# Recognition of a bacterial Aha1-like domain by a nanobody

This site posed a mixed chemical problem: nonpolar side chains that could be shielded from water lay among acidic and polar groups that needed partners if covered. The target was an Activator of Hsp90 ATPase homologue 1/2-like C-terminal domain-containing protein from Rhodobacterales. All structures and outcomes were computed by modelling, and none was measured.

Target sequence: MTETILEKSIYLKATPAQVWAYLTDPEKLAVWFHKPSAPLVDGAYEMFGVESGDRLIWGKVLLAEPFLRLHYTFTIAPMGEQVSTVKWQLTEVAGGTNLSLRHEGMPQGVAAFDLTLAMDKGWDDHLARLRASAHSQQAQ

Starting nanobody: EVQLVESGGGLVQAGGSLRLSCAASGSFSNVFVMGWYRQAPGKQRVVVASISSDGAIHYSNSVKGRFTISRDNAKNTVYLQMNSLKPEDTAVYYCWLRDRSQRKYWGQGTQVTVSS

The two are predicted to dock like this:
């Protein structure tokens, strides 16, 4: 049982299917997040920095309910051997989609708090880029 | 009552092709997504391919490039063209539908067996 959970929620002017592409398609992920070597839909995965080429994130997909939910394990170098879990949920609303993130199982305690701050800010920054990218495709 | 009727399964040699179809009938709310899951012996049922009501398509990584899902919206029917079949594709294939009320419906399954 972990005590540290990050939760984020944004609204996107896009259908659940369009939002799903931003969570799974390597070329779309490369725009707002990091690039996986294959669609992020099953199996083991690694994500790479777009400019550096370094392996930044690795894990495995736990669940993919197309257009609804995507869960995967999530490890980055500062976590050592610890494994966290990222859970995405898509909910159709009038005019768009609510995209919810729950990131659980992160390291806890005083020594891990700088990582918590970095992850909290990092998710805000990435989701802002996702929103900007998704909405630029809706603009004239 | 909603019914999903699958057809097109069978025995095929590796490298061969099969086409599955699934028609949805009965009372249900608007279709949100239709598709195919499969279950190999001793394994959990996993997604193969799905198509949303607005035409977006999802494939598992193991079938992308070999399988093609399509839908006839007027008939609430989904098709799975399976090419370049491998023994690893051997499974019971289940048609699956989720409506906009998020209710799930499953077919009874059709066996696909790929021999080497």
């Amino acid at each position: 049982m972990t005590e540290t959970i990050l939760e984020k929620s944004i609204y996107l002017k896009a259908t659940p299917a369009q939002v799903w592409a931003y969570l799974t398609d390597p070329e779309k992920l490369a725009v707002w997040f990091h690039k996986p070597s294959a669609p992020l839909v099953d199996g083991a995965y690694e994500m790479f920095g777009v400019e550096s080429g370094d392996r930044l994130i690795w894990g495995k997909v736990l669940l993919a309910e197309p257009f609804l939910r995507l869960h995967y394990t999530f490890t980055i170098a500062p976590m050592g051997e610890q494994v966290s879990t990222v859970k995405w949920q898509l909910t159709e609303v009038a005019g768009g989609t609510n995209l919810s993130l729950r990131h659980e199982g992160m390291p806890q305690g005083v020594a891990a708090f700088d990582l918590t701050l970095a992850m909290d800010k990092g998710w805000d920054d990435h989701l802002a880029r996702l929103r900007a990218s998704a909405h630029s495709q809706q603009a004239q | 009552e909603v019914q999903l009727v699958e057809s097109g399964g069978g025995l095929v040699q590796a490298g061969g092709s099969l086409r599955l179809s699934c028609a949805a009938s009965g009372s249900f709310s608007n279709v949100f997504v239709m598709g195919w899951y499969r279950q190999a012996p001793g394994k959990q049922r996993v997604v193969v391919a799905s198509i949303s009501s607005d035409g977006a398509i999802h494939y598992s990584n193991s079938v992308k490039g070999r399988f093609t899902i399509s839908r006839d919206n007027a008939k609430n029917t989904v098709y799975l063209q399976m090419n370049s079949l491998k023994p690893e594709d051997t499974a019971v294939y289940y048609c699956w539908l989720r409506d906009r009320s998020q209710r799930k419906y499953w077919g009874q399954g059709t066996q696909v067996t790929v021999s080497s």

Residues are numbered sequentially along each chain, not by an antibody scheme. Initially, the binder's CDR1, CDR2 and framework covered target Pro66 and Phe67, while its CDR3 arginines reached target Glu65 and Glu92. Each trial changed the template, the best nanobody so far.

## Trial 1

The Phe32→Ile + Arg98→Tyr + Arg100→Met change seemed to hurt predicted binding greatly. Phe32, in CDR1, had rested against target Pro16, Phe67 and Leu68, and the arginines had formed salt bridges to target Glu65 and Glu92. Neutral replacements could not form such bridges, but no reliable pose emerged to show which loss mattered.

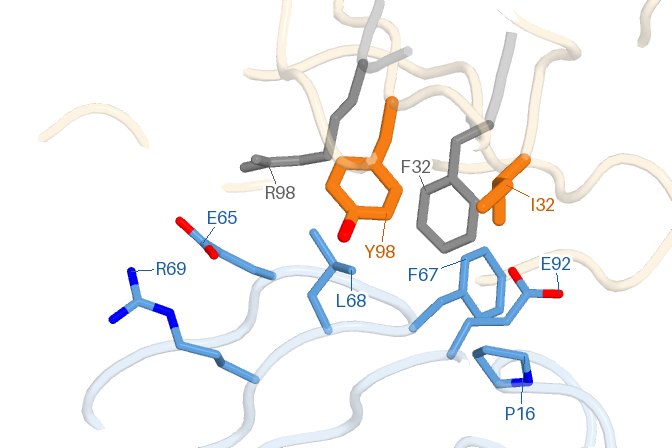
Arg98→Tyr and Phe32→Ile near target Pro16, Glu65, Phe67 and Leu68, with old side chains gray, new ones orange and target residues blue. Throughout, dashed lines are the polar contacts of just the one model drawn; the text counts only contacts that most of the models share.

## Trial 2

With Phe32→Tyr + Asp54→Glu adopted, the target was predicted to be held more tightly, and this variant became the template. The contacts did not explain the gain. Tyr32 only grazed the target, and Glu54 in CDR2 lacked the aspartate's hydrogen bond to target Thr15. Binder Arg98 exchanged its salt bridge for a hydrogen bond to the backbone of target Pro66, and moved clear of the like-charged target Arg69.

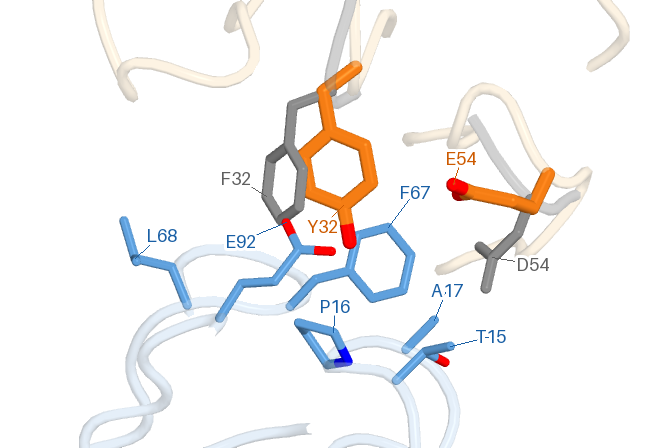
Phe32→Tyr and Asp54→Glu near target Thr15, Pro16, Ala17 and Phe67.

## Trial 3

In the Tyr32→Phe + Ser50→Gly + Tyr59→Thr variant, predicted recognition was greatly improved, and all three changes were carried forward. The restored Phe32 settled against target Pro16 and Phe67. In CDR2, Gly50 gave up the serine's contact with target Pro66, and residue 59 still only brushed target Val41. Binder Glu54 now hydrogen-bonded to target Thr15 and touched Ala17. The loop may have seated better, though no single change could be credited.

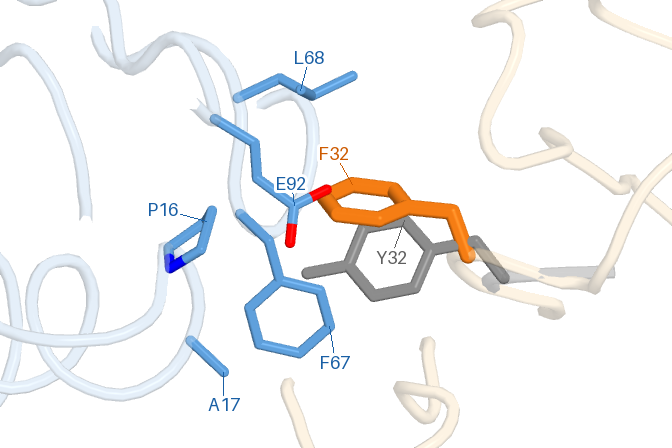
Tyr32→Phe beside target Pro16, Phe67 and Leu68.

## Trial 4

Ser52→Asp + Arg100→Ile on the binder sent predicted binding far below the template's. Asp52 kept the serine's CDR2 contact with target Phe67 but set a charge against a nonpolar ring. Ile100 lost the salt bridge to target Glu92, and binder Glu54 let go of target Thr15 and Ala17.

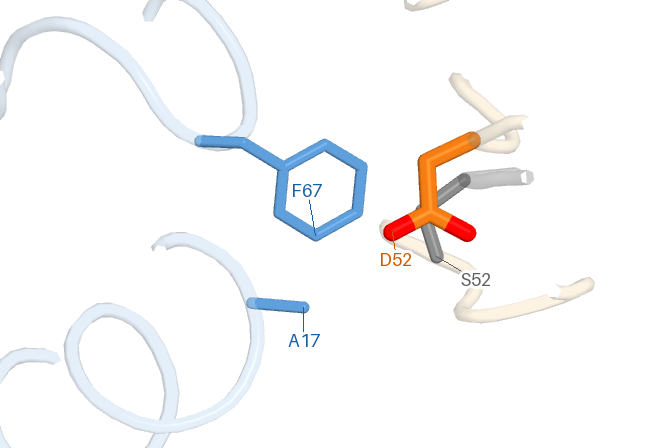
Ser52→Asp beside target Ala17 and Phe67.

## Trial 5

The Gly50→Asp + Ser52→Gly + Gln102→Leu change appeared very harmful to modelled binding. Residues 50 and 52 had bordered target Phe67, and Gln102 in CDR3 had skimmed target Leu68. The variant could not be placed with confidence, so a penalty for burying Asp50 remained conjecture.

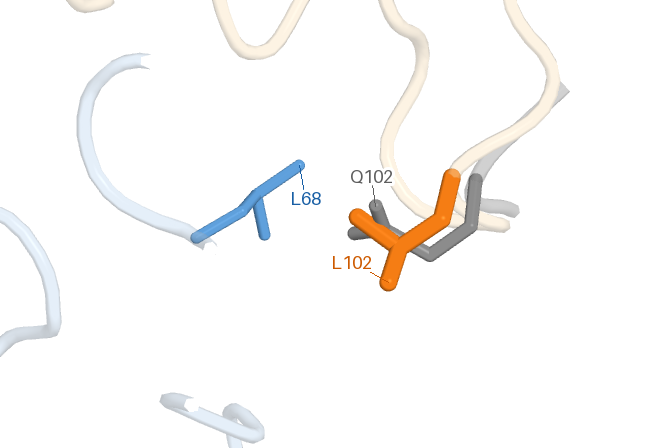
Gln102→Leu near target Leu68, with the variant laid onto the template's pose.

## Trial 6

Had Glu54→Trp + Ala56→Asp + Arg98→Met been adopted, a far weaker hold would have been expected. The changes removed the carboxylate that bonded to target Thr15, charged a CDR2 position touching target Phe67, and neutralized the partner of target Glu65. No dependable arrangement was found.

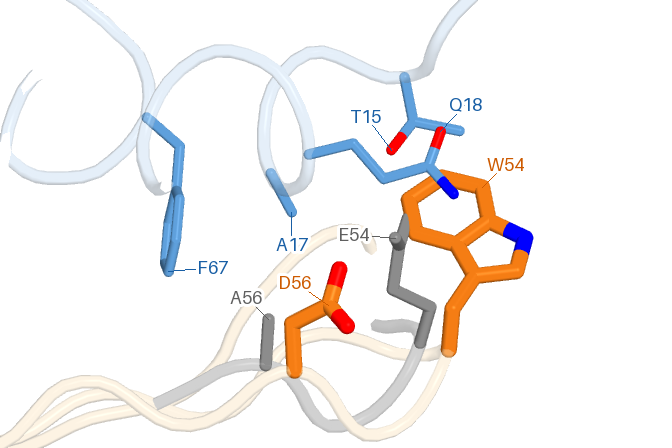
Glu54→Trp and Ala56→Asp near target Thr15, Ala17, Gln18 and Phe67.

## Trial 7

In the Ile51→Ser + Arg98→His variant, predicted recognition was much poorer than the template's. Residue 51 in CDR2 remained marginal to target Phe67. His98 still touched target Leu68 but, being shorter and largely uncharged, lost the salt bridge to Glu65. Binder Lys104 also came near the like-charged target Arg69.

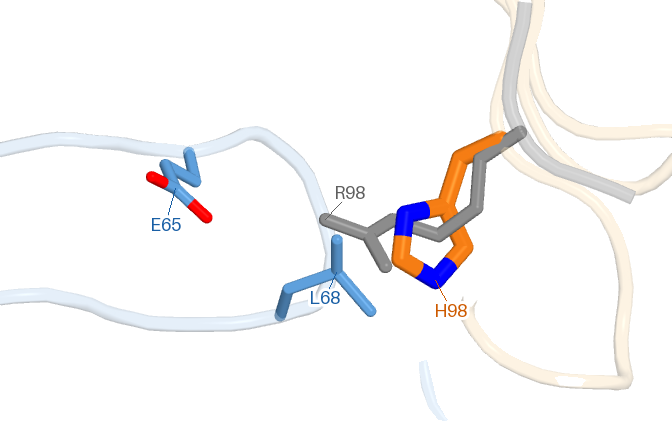
Arg98→His beside target Glu65 and Leu68.

## Trial 8

Ser52→Gln + Arg100→Leu lowered predicted binding sharply. Gln52 stayed against target Phe67, Leu100 found nothing to replace the pairing with target Glu92, and binder Glu54 again disengaged. Since glutamine is neutral, charge at 52 could not explain both this result and trial 4; added bulk or the missing arginine could.

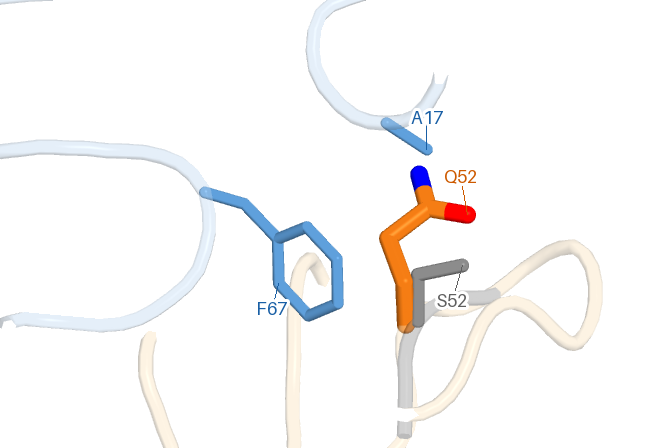
Ser52→Gln beside target Ala17 and Phe67.

## Trial 9

The Thr59→Tyr + Arg100→Gly + Lys104→Ser change seemed to hurt badly in the prediction. Residue 59 remained peripheral, and Ser104 in CDR3 lost the lysine's faint contact with target Glu65. The bridge to target Glu92 and binder Glu54's contacts vanished with Ser52 intact, which suggested that Arg100 helped position the whole nanobody.

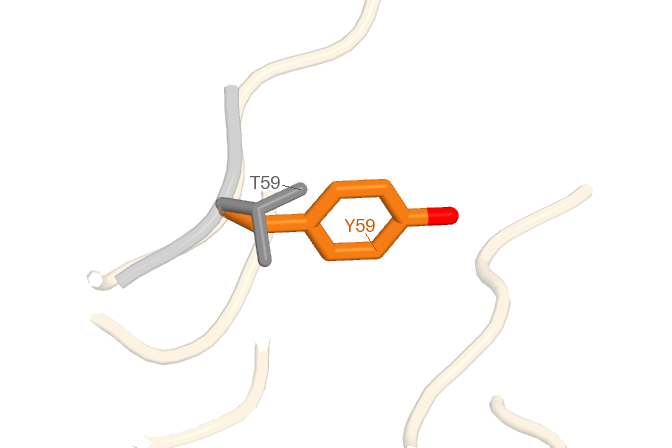
Thr59→Tyr, with no target residue close enough to be drawn.

## Trial 10

With Phe32→Tyr + Gly50→Tyr + Ser52→Glu, the target was expected to be held far more weakly. All three positions had bordered target Phe67, and no credible pose remained. Tyr32 had been tolerated earlier, so crowding at 50 and 52 was the likelier cause.

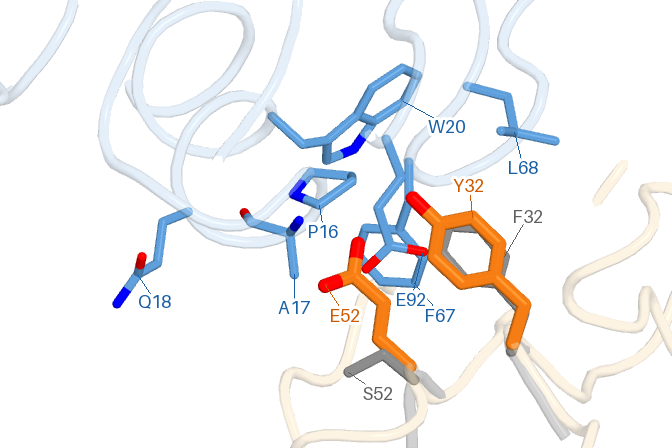
Phe32→Tyr and Ser52→Glu near target Pro16, Ala17 and Phe67, with the variant laid onto the template's pose.

## Trial 11

In the Ile51→Val + Arg98→Asn variant, computed recognition fell far short of the template's. Val51 hardly met the target, while Asn98 kept target Leu68 but lost Glu65. New binder framework contacts with target Ala64 and Pro39 did not compensate, and binder Glu54's hydrogen bond broke. As in trial 7, the arginine's reach and charge were probably missed.

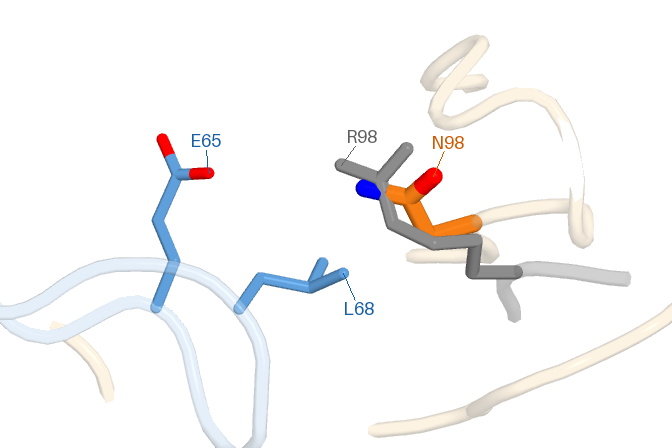
Arg98→Asn beside target Glu65 and Leu68.

## Trial 12

Gly50→Ser + Ser52→Asn + Arg100→Gly on the binder brought predicted binding steeply down and left the pose uncertain. Ser50 had been compatible with the starting complex, so suspicion fell more on the larger residue beside target Phe67 and the loss of target Glu92's partner.

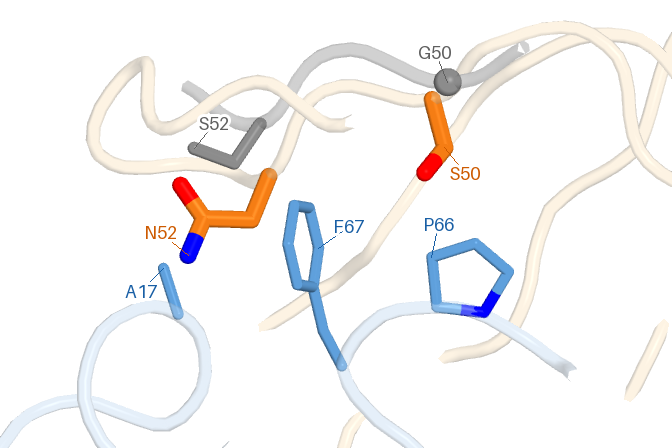
Ser52→Asn and Gly50→Ser near target Ala17, Pro66 and Phe67.

## Trial 13

The Glu54→Phe + Ile57→Leu + Thr59→Ser change appeared to damage predicted binding severely. CDR2 residues 57 and 59 stayed at the fringe of the interface. Phe54 could not hydrogen-bond to target Thr15 and made no lasting contact, suggesting that this edge suited a polar group better than a ring.

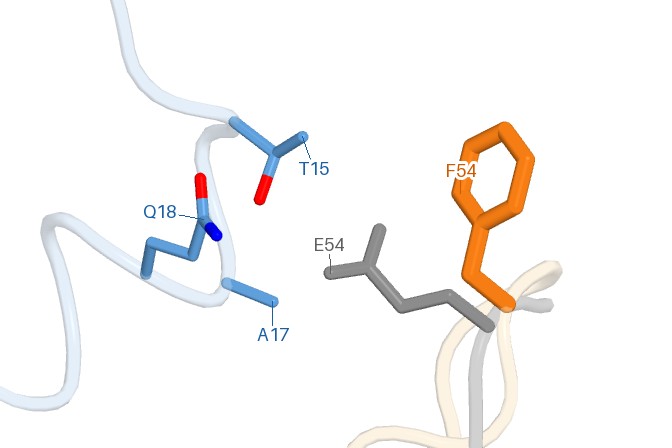
Glu54→Phe near target Thr15, Ala17 and Gln18.

## Trial 14

Adopting Val33→Phe + Ser52→Lys was predicted to weaken the hold greatly. Val33 in CDR1 and Ser52 had both lain against target Phe67. Larger side chains may have left that ring no room, although the modelling gave no trustworthy pose to confirm it.

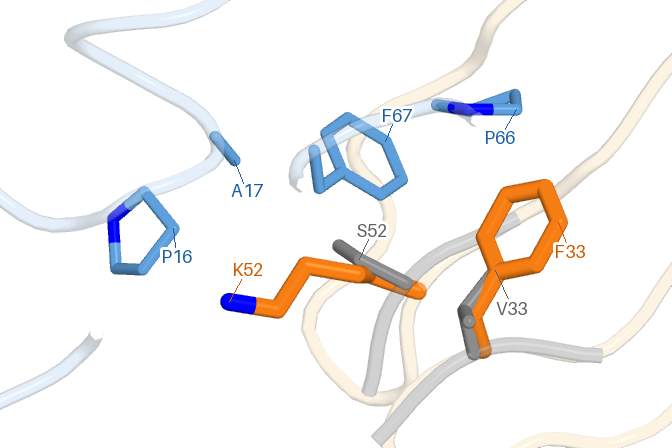
Val33→Phe and Ser52→Lys near target Pro16, Pro66 and Phe67.

## Trial 15

In the Ala56→Phe + His58→Tyr variant, predicted recognition was poorer than the template's. Phe56 kept target Phe67 and extended to Ala17 and Gln18. Tyr58, in CDR2, gained a hydrogen bond to the backbone of target Val41 but lost the histidine's bond to Trp20 and its contact with Phe67. A histidine nitrogen can accept a bond from the indole NH, and losing that fit may have outweighed the added surface.

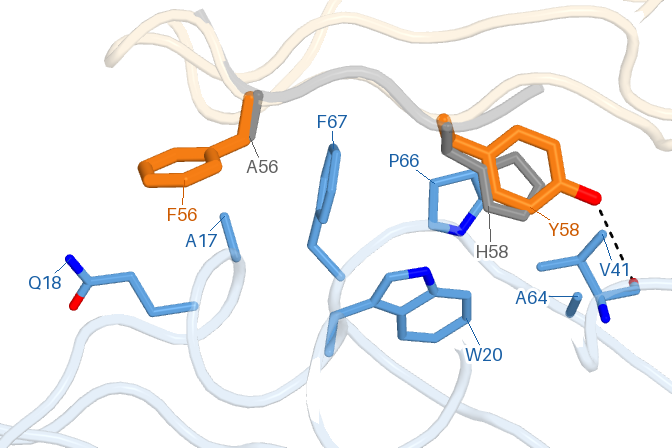
His58→Tyr and Ala56→Phe among target Ala17, Gln18, Trp20, Val41 and Phe67.

## Trial 16

Gly50→Tyr + His58→Val + Arg100→Tyr left predicted binding far lower, with no well-defined complex. The changes added bulk near target Phe67 and removed the polar partners of target Trp20 and Glu92. Any of these could have been responsible.

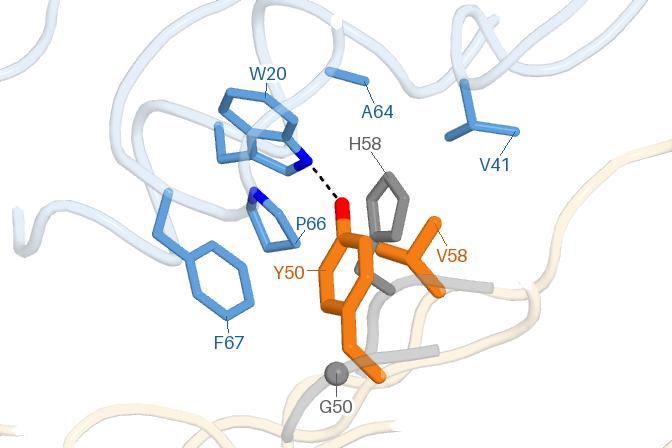
His58→Val and Gly50→Tyr near target Trp20, Val41, Pro66 and Phe67.

## Trial 17

The Val31→Lys + Ala56→Tyr + Lys104→Ser change seemed to help predicted binding, and it gave the new template. In CDR1, where the valine had made no steady contact, Lys31 formed a salt bridge to target Glu92. Tyr56 left target Phe67 to lie against Ala17 and Gln18, hydrogen-bonding to the latter as Phe56 had not. Ser104 stood clear of the target, and binder Phe32 lost its close contacts. The new polar pairings plausibly supplied the gain, but neither was tested alone.

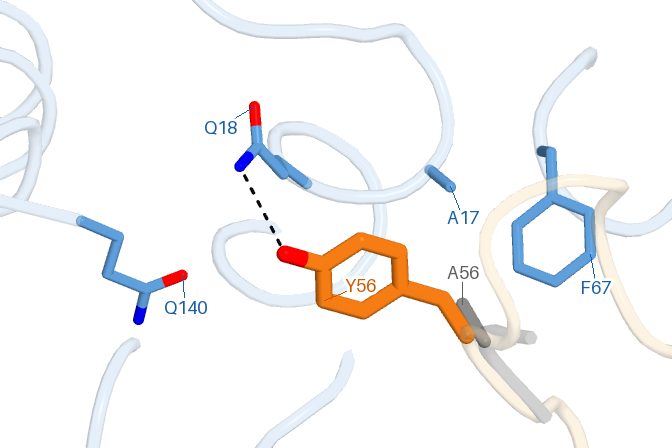
Ala56→Tyr beside target Ala17, Gln18 and Phe67.

## Trial 18

With Glu54→Asp + Tyr56→Glu + His58→Met, the target was predicted to be held more weakly. Asp54 preserved the hydrogen bond to target Thr15. Glu56 touched target Ala17 and Phe67 but lost Gln18, while Met58 covered the same residues as the histidine without bonding to target Trp20. Surface coverage apparently could not replace those hydrogen bonds.

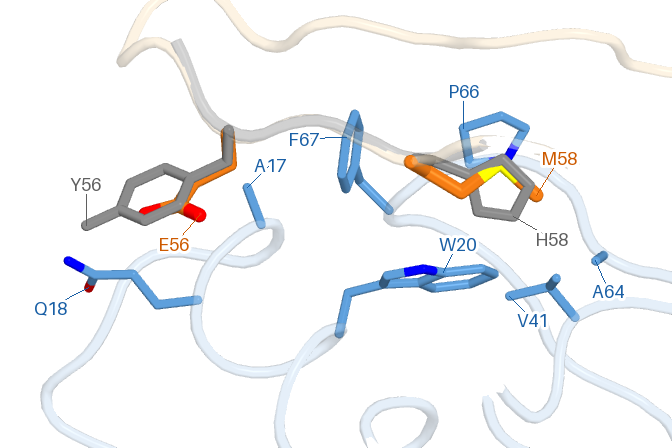
His58→Met and Tyr56→Glu among target Ala17, Gln18, Trp20, Val41 and Phe67.

## What the target wants from a binder

The best design came from trial 17 and was predicted, with a confident interface, to bind far better than the start. It carried Val31→Lys + Ser50→Gly + Asp54→Glu + Ala56→Tyr + Tyr59→Thr + Lys104→Ser.

Final nanobody: EVQLVESGGGLVQAGGSLRLSCAASGSFSNKFVMGWYRQAPGKQRVVVAGISSEGYIHTSNSVKGRFTISRDNAKNTVYLQMNSLKPEDTAVYYCWLRDRSQRSYWGQGTQVTVSS

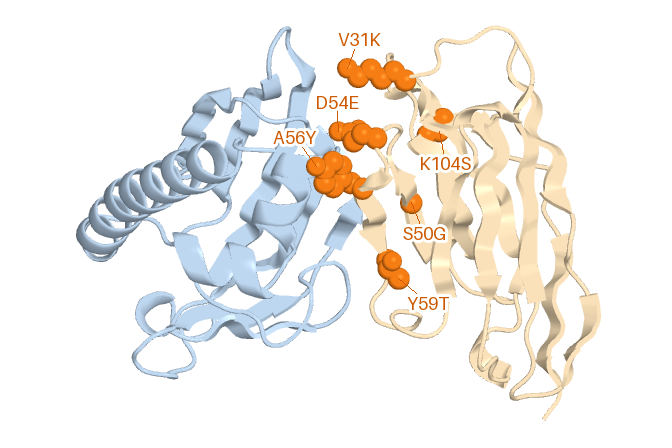
The final complex, with the target pale blue, the binder pale orange and side chains that differ from the start as orange spheres.

The predictions favored compact binder residues around target Pro66 and Phe67: Val33, Val47, Gly50 and Ser52, with Trp96 alongside. Around this nonpolar center they favored matched polar groups, pairing binder Glu54 with target Thr15, Tyr56 with Gln18, His58 with Trp20 and Lys31 with Glu92. Binder framework residue Asn61 bonded to target Asp42 and the Pro39 backbone throughout the improvement from start to finish, or at least at both ends of it.

Both CDR3 arginines appeared worth keeping, since every variant lacking either fared far worse. Their salt bridges may not be the whole reason: neither featured in the final interface, where binder Arg98 instead met target Leu68 and the Pro66 backbone.

Because changes always came in groups, these preferences remain inferences. The predictions argued against bulk or charge at binder positions 33, 50 and 52, aromatic rings at 54, acids at 56, and any replacement at 58 that gives up the hydrogen bond to target Trp20.